# Fitting a minibinder to a cyanobacterial L,D-transpeptidase

The target is an L,D-transpeptidase from Cyanobacteriota, possibly a single domain of it. The site spans strands and loops, mixing aromatic rings and small hydrophobic patches with charged side chains.

Target sequence: MDAPSPLKRCLMVLCFGAAGLLAAGAWQDQVSDRWRFEEPFARTRLVRLATVITQAPDTLMTANTRVVISLSRRRLILYQNDEVQGEFSVAIGQDDWETPAGEFVVRDMRTDPVWQHPITKEAIGPGPSNPLGSRWIGFLVEGQYHIGIHGTNQETLIGEAVSHGCVRMLEADINTLYSHVKVGTPIKVVP

Starting minibinder: QPGYDNLTPEEQKKYDKEYKKVMKPAMKRSRKLAREYRRQAKGMSPAEREALSEEIANRPPQNQ

Modelled complex:
């Protein structure tokens, strides 16, 4: 799992509350171990299972990947095995709404995301009117606000500093990026 | 926020106020990094700034 279930138990110190809840609750159902495995035998040497939980599994495409976003260049660079695998133009946050620089990890990934209006909570499904495009890769959560990398229904703005914090990519480009990252992939945002 | 242009002006104003309050710690750290970058890049040519950006991108992660 990383897929123990959702760490959506939030409080801003959510990890503390969730950790206490997990430790007290047997609901490590969340441990969610079906682990997802043809259950009849689910308990084969659980010691190995515990060791595996500390890392998400890699595929060939996600192995040893990391992402760098250069705000000054308005570029996203995908590295694999410390070599450039791809480099893409991005739209970034505008003045007063800068995309935060720092070191992050992929926290959340969605295909064909639903966009929820931040005030009315109404939802828009996938489609031409959805501002997220076809993919979402989240890397920062503060309270109710999420910053991430997503596609766009306005590709003419790519390369500009026009967003309110998120990083936008052409649809073809985010589809490529999405297949090379996983929850836990490092993301570094540099000035 | 994705879809900011889909908000009414009143919704935008409410969003902006709450966003700036909630995001203040992350933005403080980010702006400190930007100031350090500008200080280090002062007087550099465009080629030197690009080299600095590549060097920063390749630094080992800070343990936090």
């Amino acid at each position: 799992m990383d897929a123990p279930s959702p760490l959506k138990r939030c409080l801003m110190v959510l990890c503390f509350g969730a950790a206490g809840l997990l430790a007290a609750g047997a609901w490590q159902d969340q441990v969610s171990d079906r682990w997802r495995f043809e259950e009849p035998f689910a308990r084969t040497r659980l010691v190995r299972l515990a060791t595996v939980i500390t890392q998400a599994p890699d595929t060939l495409m996600t192995a040893n990947t990391r992402v760098v976003i250069s705000l000054s260049r308005r570029r996203l660079i995908l590295y694999q095995n410390d070599e450039v695998q791809g480099e893409f133009s991005v739209a970034i946050g505008q003045d007063d709404w800068e995309t935060p620089a720092g070191e992050f990890v992929v926290r959340d990934m969605r295909t064909d995301p639903v966009w929820q209006h931040p005030i009315t909570k109404e939802a828009i499904g996938p489609g031409p009117s959805n501002p997220l495009g076809s993919r979402w890769i989240g890397f920062l959560v503060e309270g109710q606000y999420h910053i991430g990398i997503h596609g766009t229904n306005q590709e003419t703005l790519i390369g500009e500093a026009v967003s309110h914090g998120c990083v936008r990519m052409l649809e073809a480009d985010i589809n490529t990026l999405y297949s090379h990252v996983k929850v836990g992939t490092p993301i570094k945002v540099v000035p | 926020q994705p879809g900011y242009d889909n908000l009414t002006p009143e919704e935008q104003k409410k969003y902006d106020k709450e966003y700036k309050k909630v995001m203040k710690p992350a933005m403080k750290r980010s702006r400190k990094l930007a100031r350090e970058y500008r200080r280090q890049a002062k007087g550099m040519s465009p080629a030197e700034r690009e080299a600095l950006s590549e060097e920063i991108a390749n630094r080992p992660p800070q343990n936090q």

The binder's N-terminal loop lies against the target's W115 and H164. Its first helix runs past the target's H117, Y145, W97 and P100, and its second meets K188 and V190. The binder has 64 residues, so higher numbers always belong to the target.

Every structure and outcome here is a computed prediction, with no binding measured. Each round edits the reference, meaning the best design so far.

## The two helices

True or false: compared with the starting design, S53A changes binding very little?

False; predicted binding improves, and S53A enters the reference. Serine at this spot in the second helix has no stable partner, whereas alanine rests on the target's V190 and P191. A small nonpolar group plausibly suits that patch better than a hydroxyl. The binder also shifts, bringing its M23 onto I147 and its M27 onto W97, so the benefit may not be entirely local.

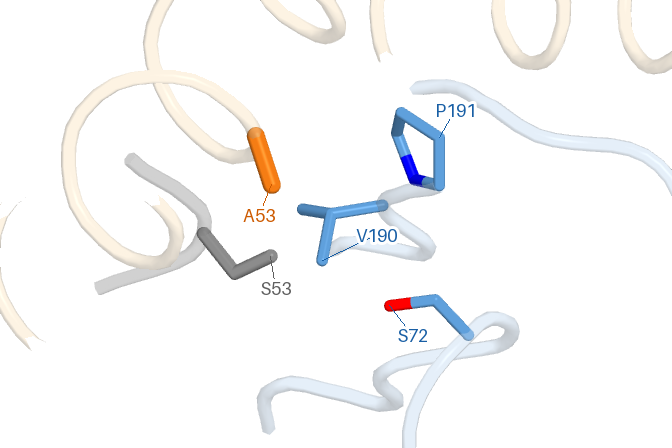
S53A beside the target's S72, V190 and P191, with the old side chain gray, the new one orange and target residues blue. Dashes in these pictures mark polar contacts in a single prediction; the description keeps to bonds found in a majority of the models.

True or false: E11W weakens binding to the target?

True, it is predicted to weaken. Early in the first helix, glutamate hydrogen-bonds to the target's H117 and lies against I119. Tryptophan keeps only the I119 contact, and the binder's Q1 lets go of P118 and H164. Extra bulk seems a poor substitute for the polar bond.

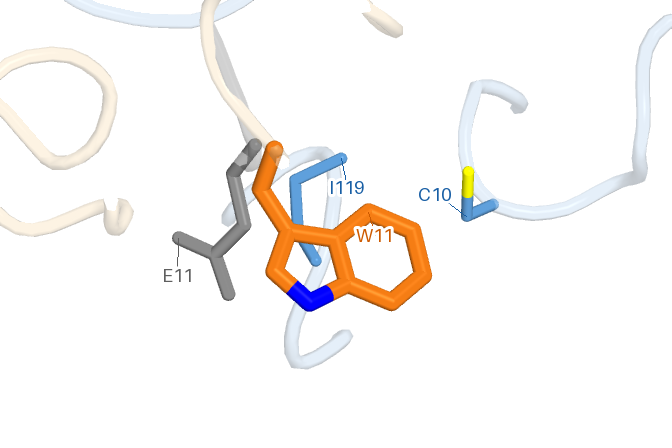
E11W near the target's I119, with the old binder laid onto the new pose.

Could Y15E, V22L and S30H together give a tighter hold?

No, the predicted hold is far looser. In the reference's first helix, Y15 touches the target's W97, P118 and Y145, V22 touches E142 and Y145, and S30 hydrogen-bonds to the backbone of T99 and A101. The variant cannot be placed reliably, so its contacts offer no explanation. Losing an aromatic ring or crowding the serine's position could each contribute.

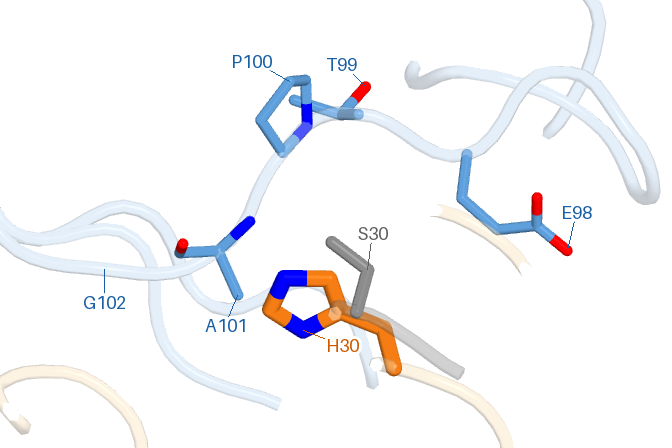
S30H beside the target's E98 to G102, with the variant laid onto the earlier design's pose.

Does E18V make a better, worse or equivalent binder?

A worse one, as modelled. Glutamate on the first helix only grazes the target's Y145, while valine settles against it. Elsewhere, however, the binder's Y15 and M27 leave W97, and its A53 leaves P191. Those losses may outweigh the local gain.

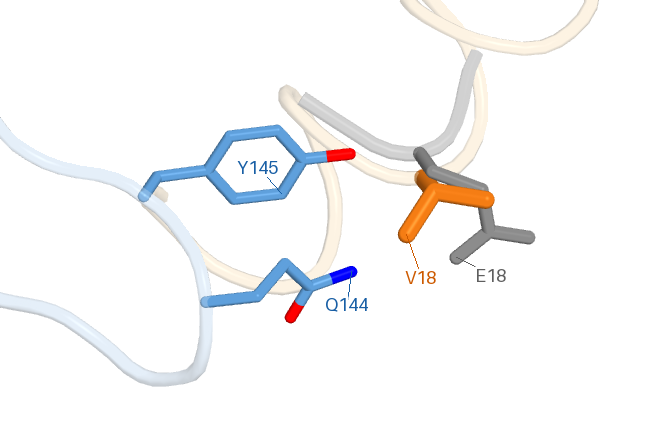
E18V beside the target's Q144 and Y145.

True or false: R31H leaves binding much as it is in the reference?

False; computed binding deteriorates. Arginine reaches from the first helix to form salt bridges with the target's D96 and E98. Histidine, shorter and mostly neutral, manages a hydrogen bond to E98, and the binder shifts. This acidic loop appears to prefer a long, positive side chain.

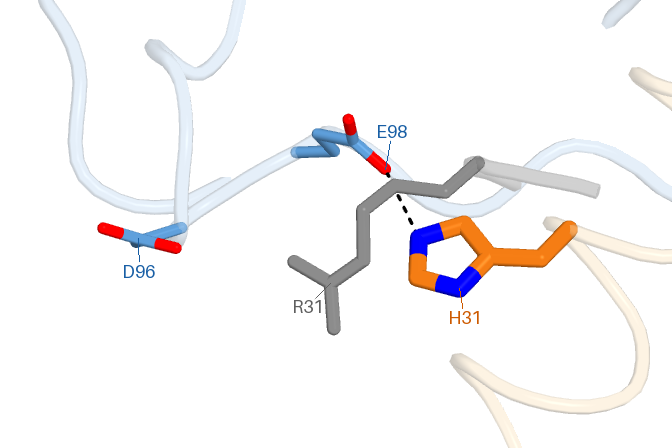
R31H beside the target's D96 and E98.

## The N-terminal loop and the helix faces

True or false: Y4H, N6L and K14E together make a weaker binder?

False, it is predicted to be stronger, and all three edits are carried forward. In the binder's loop, H4 keeps tyrosine's contact with the target's H164 and adds a hydrogen bond. L6 nestles against W115 and P131, nonpolar rings that asparagine only brushes. On the first helix, E14 touches I119 as lysine does. The loop edits look the likelier contributors, but this round cannot separate them.

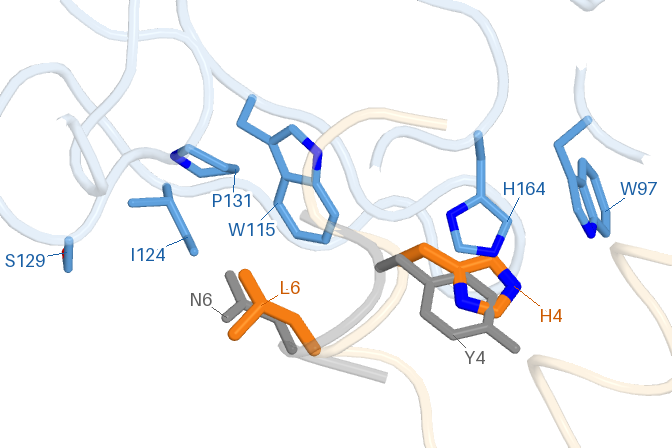
N6L and Y4H with target residues including W115, P131 and H164.

Could E11L, V22F and N58E tighten the hold?

No, it is expected to loosen. L11 cannot make glutamate's hydrogen bond to the target's H117, and F22 keeps Y145 while trading E142 for G143. On the second helix, E58 swaps a hydrogen bond to R66 for a salt bridge with K188, but sits near the negative E103. The lost H117 bond and charge repulsion are both plausible costs.

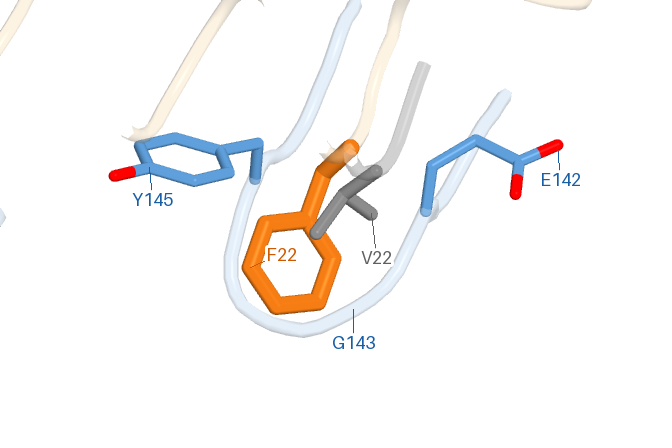
V22F beside the target's E142, G143 and Y145.

Is the binder better, worse or equivalent with G3D?

Far worse, by prediction. The loop's glycine only skims the target's W115 and P131, and aspartate finds no lasting contact. Next door, the binder's P2 loses its backbone hydrogen bond to W115 and its contacts with L132 and H150. Glycine probably allows a backbone shape or close approach that seats the proline.

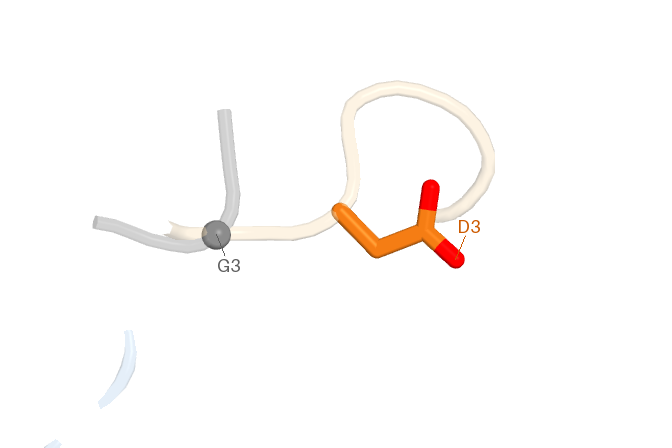
G3D, with the old binder laid onto the new pose.

## The middle of the first helix and the flanking contacts

True or false: A26L makes little difference to binding?

False; modelled binding improves, and L26 joins the reference. Alanine makes no consistent contact from the first helix, while leucine reaches the target's P100, L140 and E142, apparently filling a partly hydrophobic gap. The binder's Y19 also gains hydrogen bonds to Y145 and H164, although its M27 and S30 slip off P100.

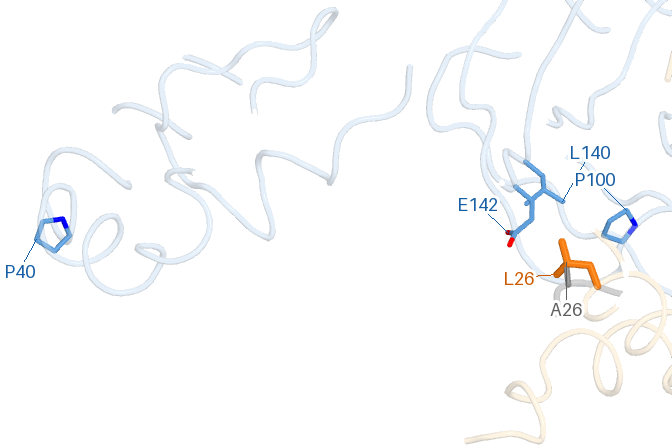
A26L with target residues including P100, L140 and E142.

True or false: combining H4Y, E14K and A53V weakens binding?

True, the prediction is weaker. Y4 and K14 restore the starting residues and still touch the target's H164 and I119, respectively. V53 loses alanine's seat on V190 and P191 and merely grazes S70 and R73. Branched valine may fit that patch poorly, though the reversions could share the blame.

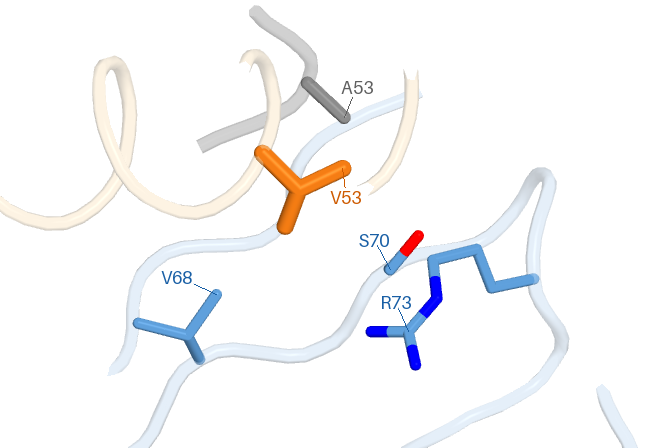
A53V near the target's V68, S70 and R73, with the old binder laid onto the new pose.

Could H4S, E14R and E54F give a firmer grip?

No, the computed grip is looser. S4 retains little of histidine's contact with the target's H164, and the binder's Q1 loses its backbone bond there. R14 still touches I119. On the second helix, F54 lies against V68 and K188 but gives up glutamate's salt bridge to K188. Either end of the interface could be responsible.

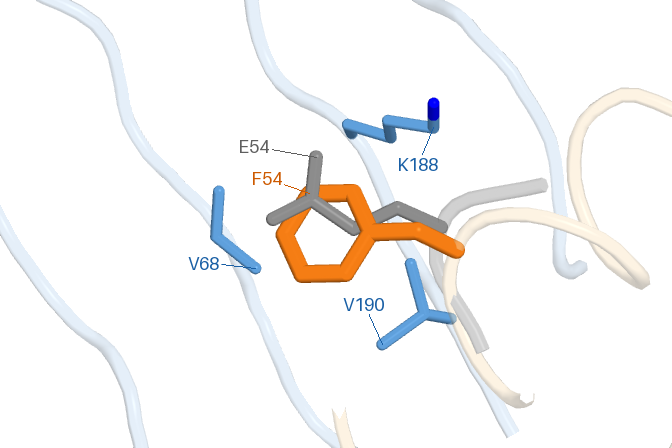
E54F beside the target's V68, K188 and V190.

How does E11N compare: better, worse or equivalent?

It gives a worse predicted binder. Asparagine is polar, but shorter than glutamate and uncharged. It loses the target's H117 and scarcely reaches I119, while the binder's Q1 and P2 lose backbone bonds to H164 and W115. Since tryptophan also fares poorly here, glutamate's particular reach and charge seem to matter.

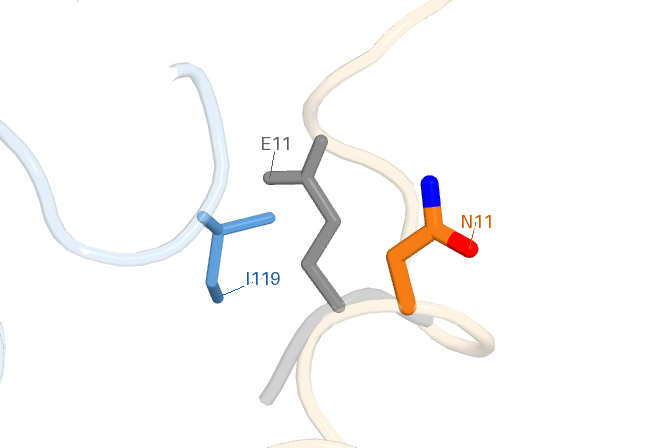
E11N near the target's I119, with the old binder laid onto the new pose.

## Around the target's tryptophans and C-terminal strand

True or false: compared with the reference, K20Y changes binding very little?

True; predicted binding is about the same, and the reference keeps lysine. Both side chains lean from the first helix onto the target's W97. Tyrosine adds a hydrogen bond to the backbone of D96, but the binder's Y19 loses its bond to H164, perhaps cancelling the gain.

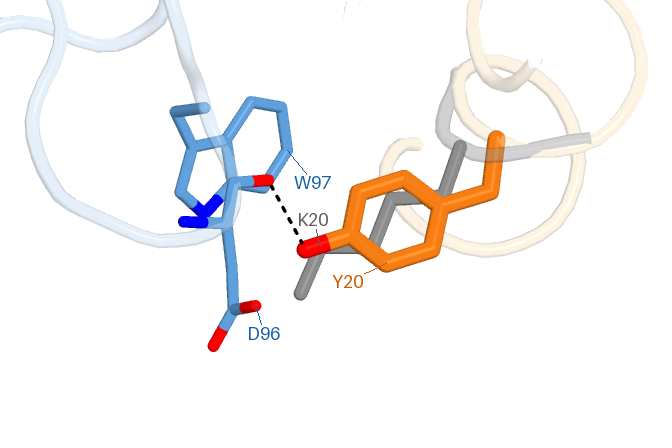
K20Y beside the target's D96 and W97.

True or false: E18L, K20A and E54I together weaken the binder?

True, and the predicted loss is large. L18 has less contact with the target's Y145 than glutamate has in this reference, and A20 falls short of W97. I54 forfeits the K188 salt bridge and hardly touches that strand. No edit is isolated, but the long charged side chains appear to supply contacts that these nonpolar ones cannot.

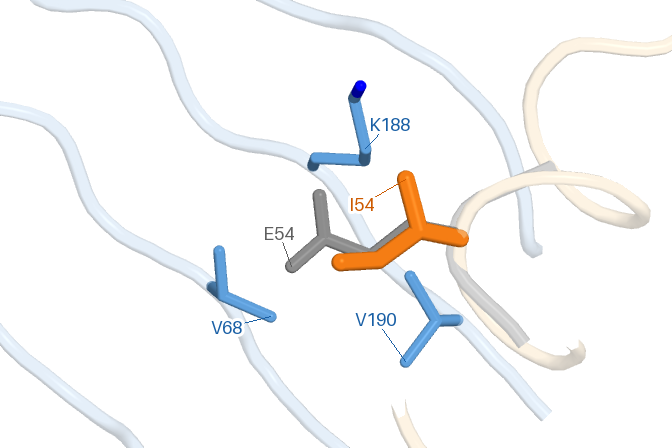
E54I near the target's V68, K188 and V190.

Could L6N give the binder a tighter hold?

No, the modelled hold is looser. Restoring asparagine to the loop turns leucine's packing against the target's W115 and P131 into glancing contact, and the binder's L7 also leaves W115. This reversal isolates one of the earlier trio of edits, supporting a hydrophobic contribution from L6 itself.

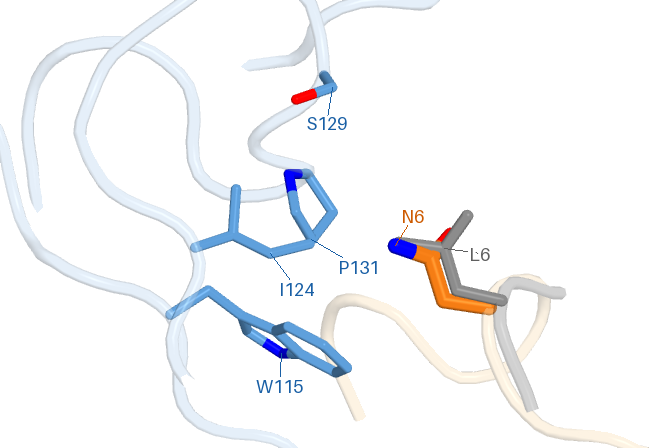
L6N beside the target's W115, I124, S129 and P131.

Do E11K, Y19F and A53W make a better, worse or equivalent binder?

A far worse one, as computed. K11 reverses the charge and loses the target's H117 and I119. F19 stays against W97 and Y145 but lacks the hydroxyl that bonds to H164's backbone. W53 keeps V190 and P191, adding A101, G102 and a hydrogen bond to V189's backbone. Meanwhile the binder shifts, and its Q1 and L6 lose contacts. The losses plausibly overwhelm the new packing, though each edit's share is unknown.

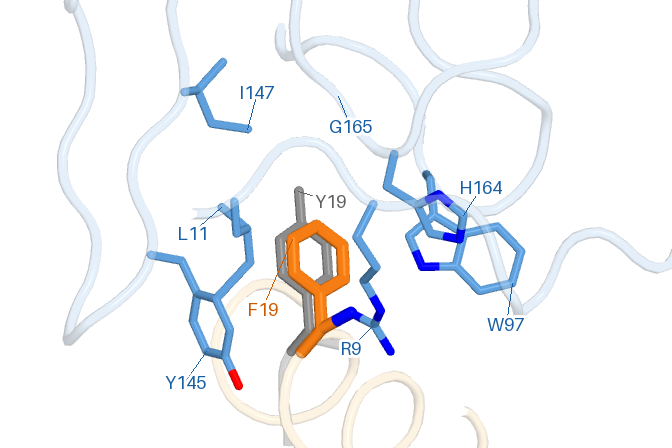
Y19F with target residues including W97, Y145 and H164.

## The whole interface

The best design carries Y4H, N6L, K14E, A26L and S53A. It is predicted to bind far better than the start, with a confidently modelled interface.

Its sequence: QPGHDLLTPEEQKEYDKEYKKVMKPLMKRSRKLAREYRRQAKGMSPAEREALAEEIANRPPQNQ

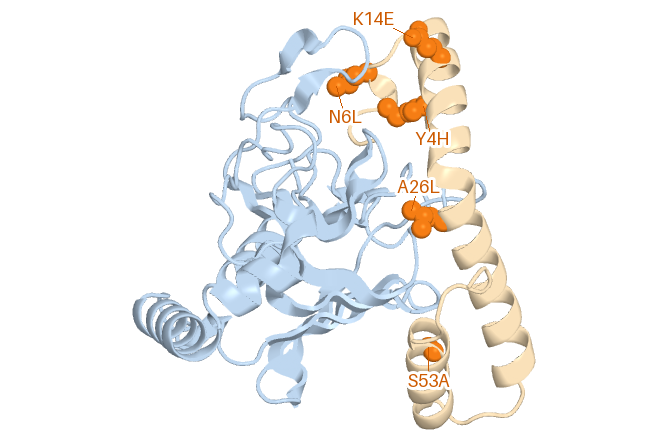
The final complex, with the target pale blue, the binder pale orange and side chains that differ from the start as orange spheres.

What does this target want from a binder?

The predictions favor nonpolar side chains sized to their patches: leucine at binder position 6 against the target's W115 and P131, leucine at 26 against P100 and L140, and alanine at 53 against V190 and P191. They also favor glycine at 3, glutamate at 11 for H117, and arginine at 31 for the acidic loop around E98.

With less certainty, because the evidence comes from combined edits, they favor tyrosines at 15 and 19 against W97 and Y145, a small hydrogen-bonding residue at 30, and glutamate at 54 for K188. Position 20 accepts lysine or tyrosine, both long enough to reach W97.

They argue against replacing the binder's G3, E11 or R31, or putting valine at 18. Added hydrophobic surface looks most useful where it fills a gap while leaving the polar anchors and the N-terminal loop in place.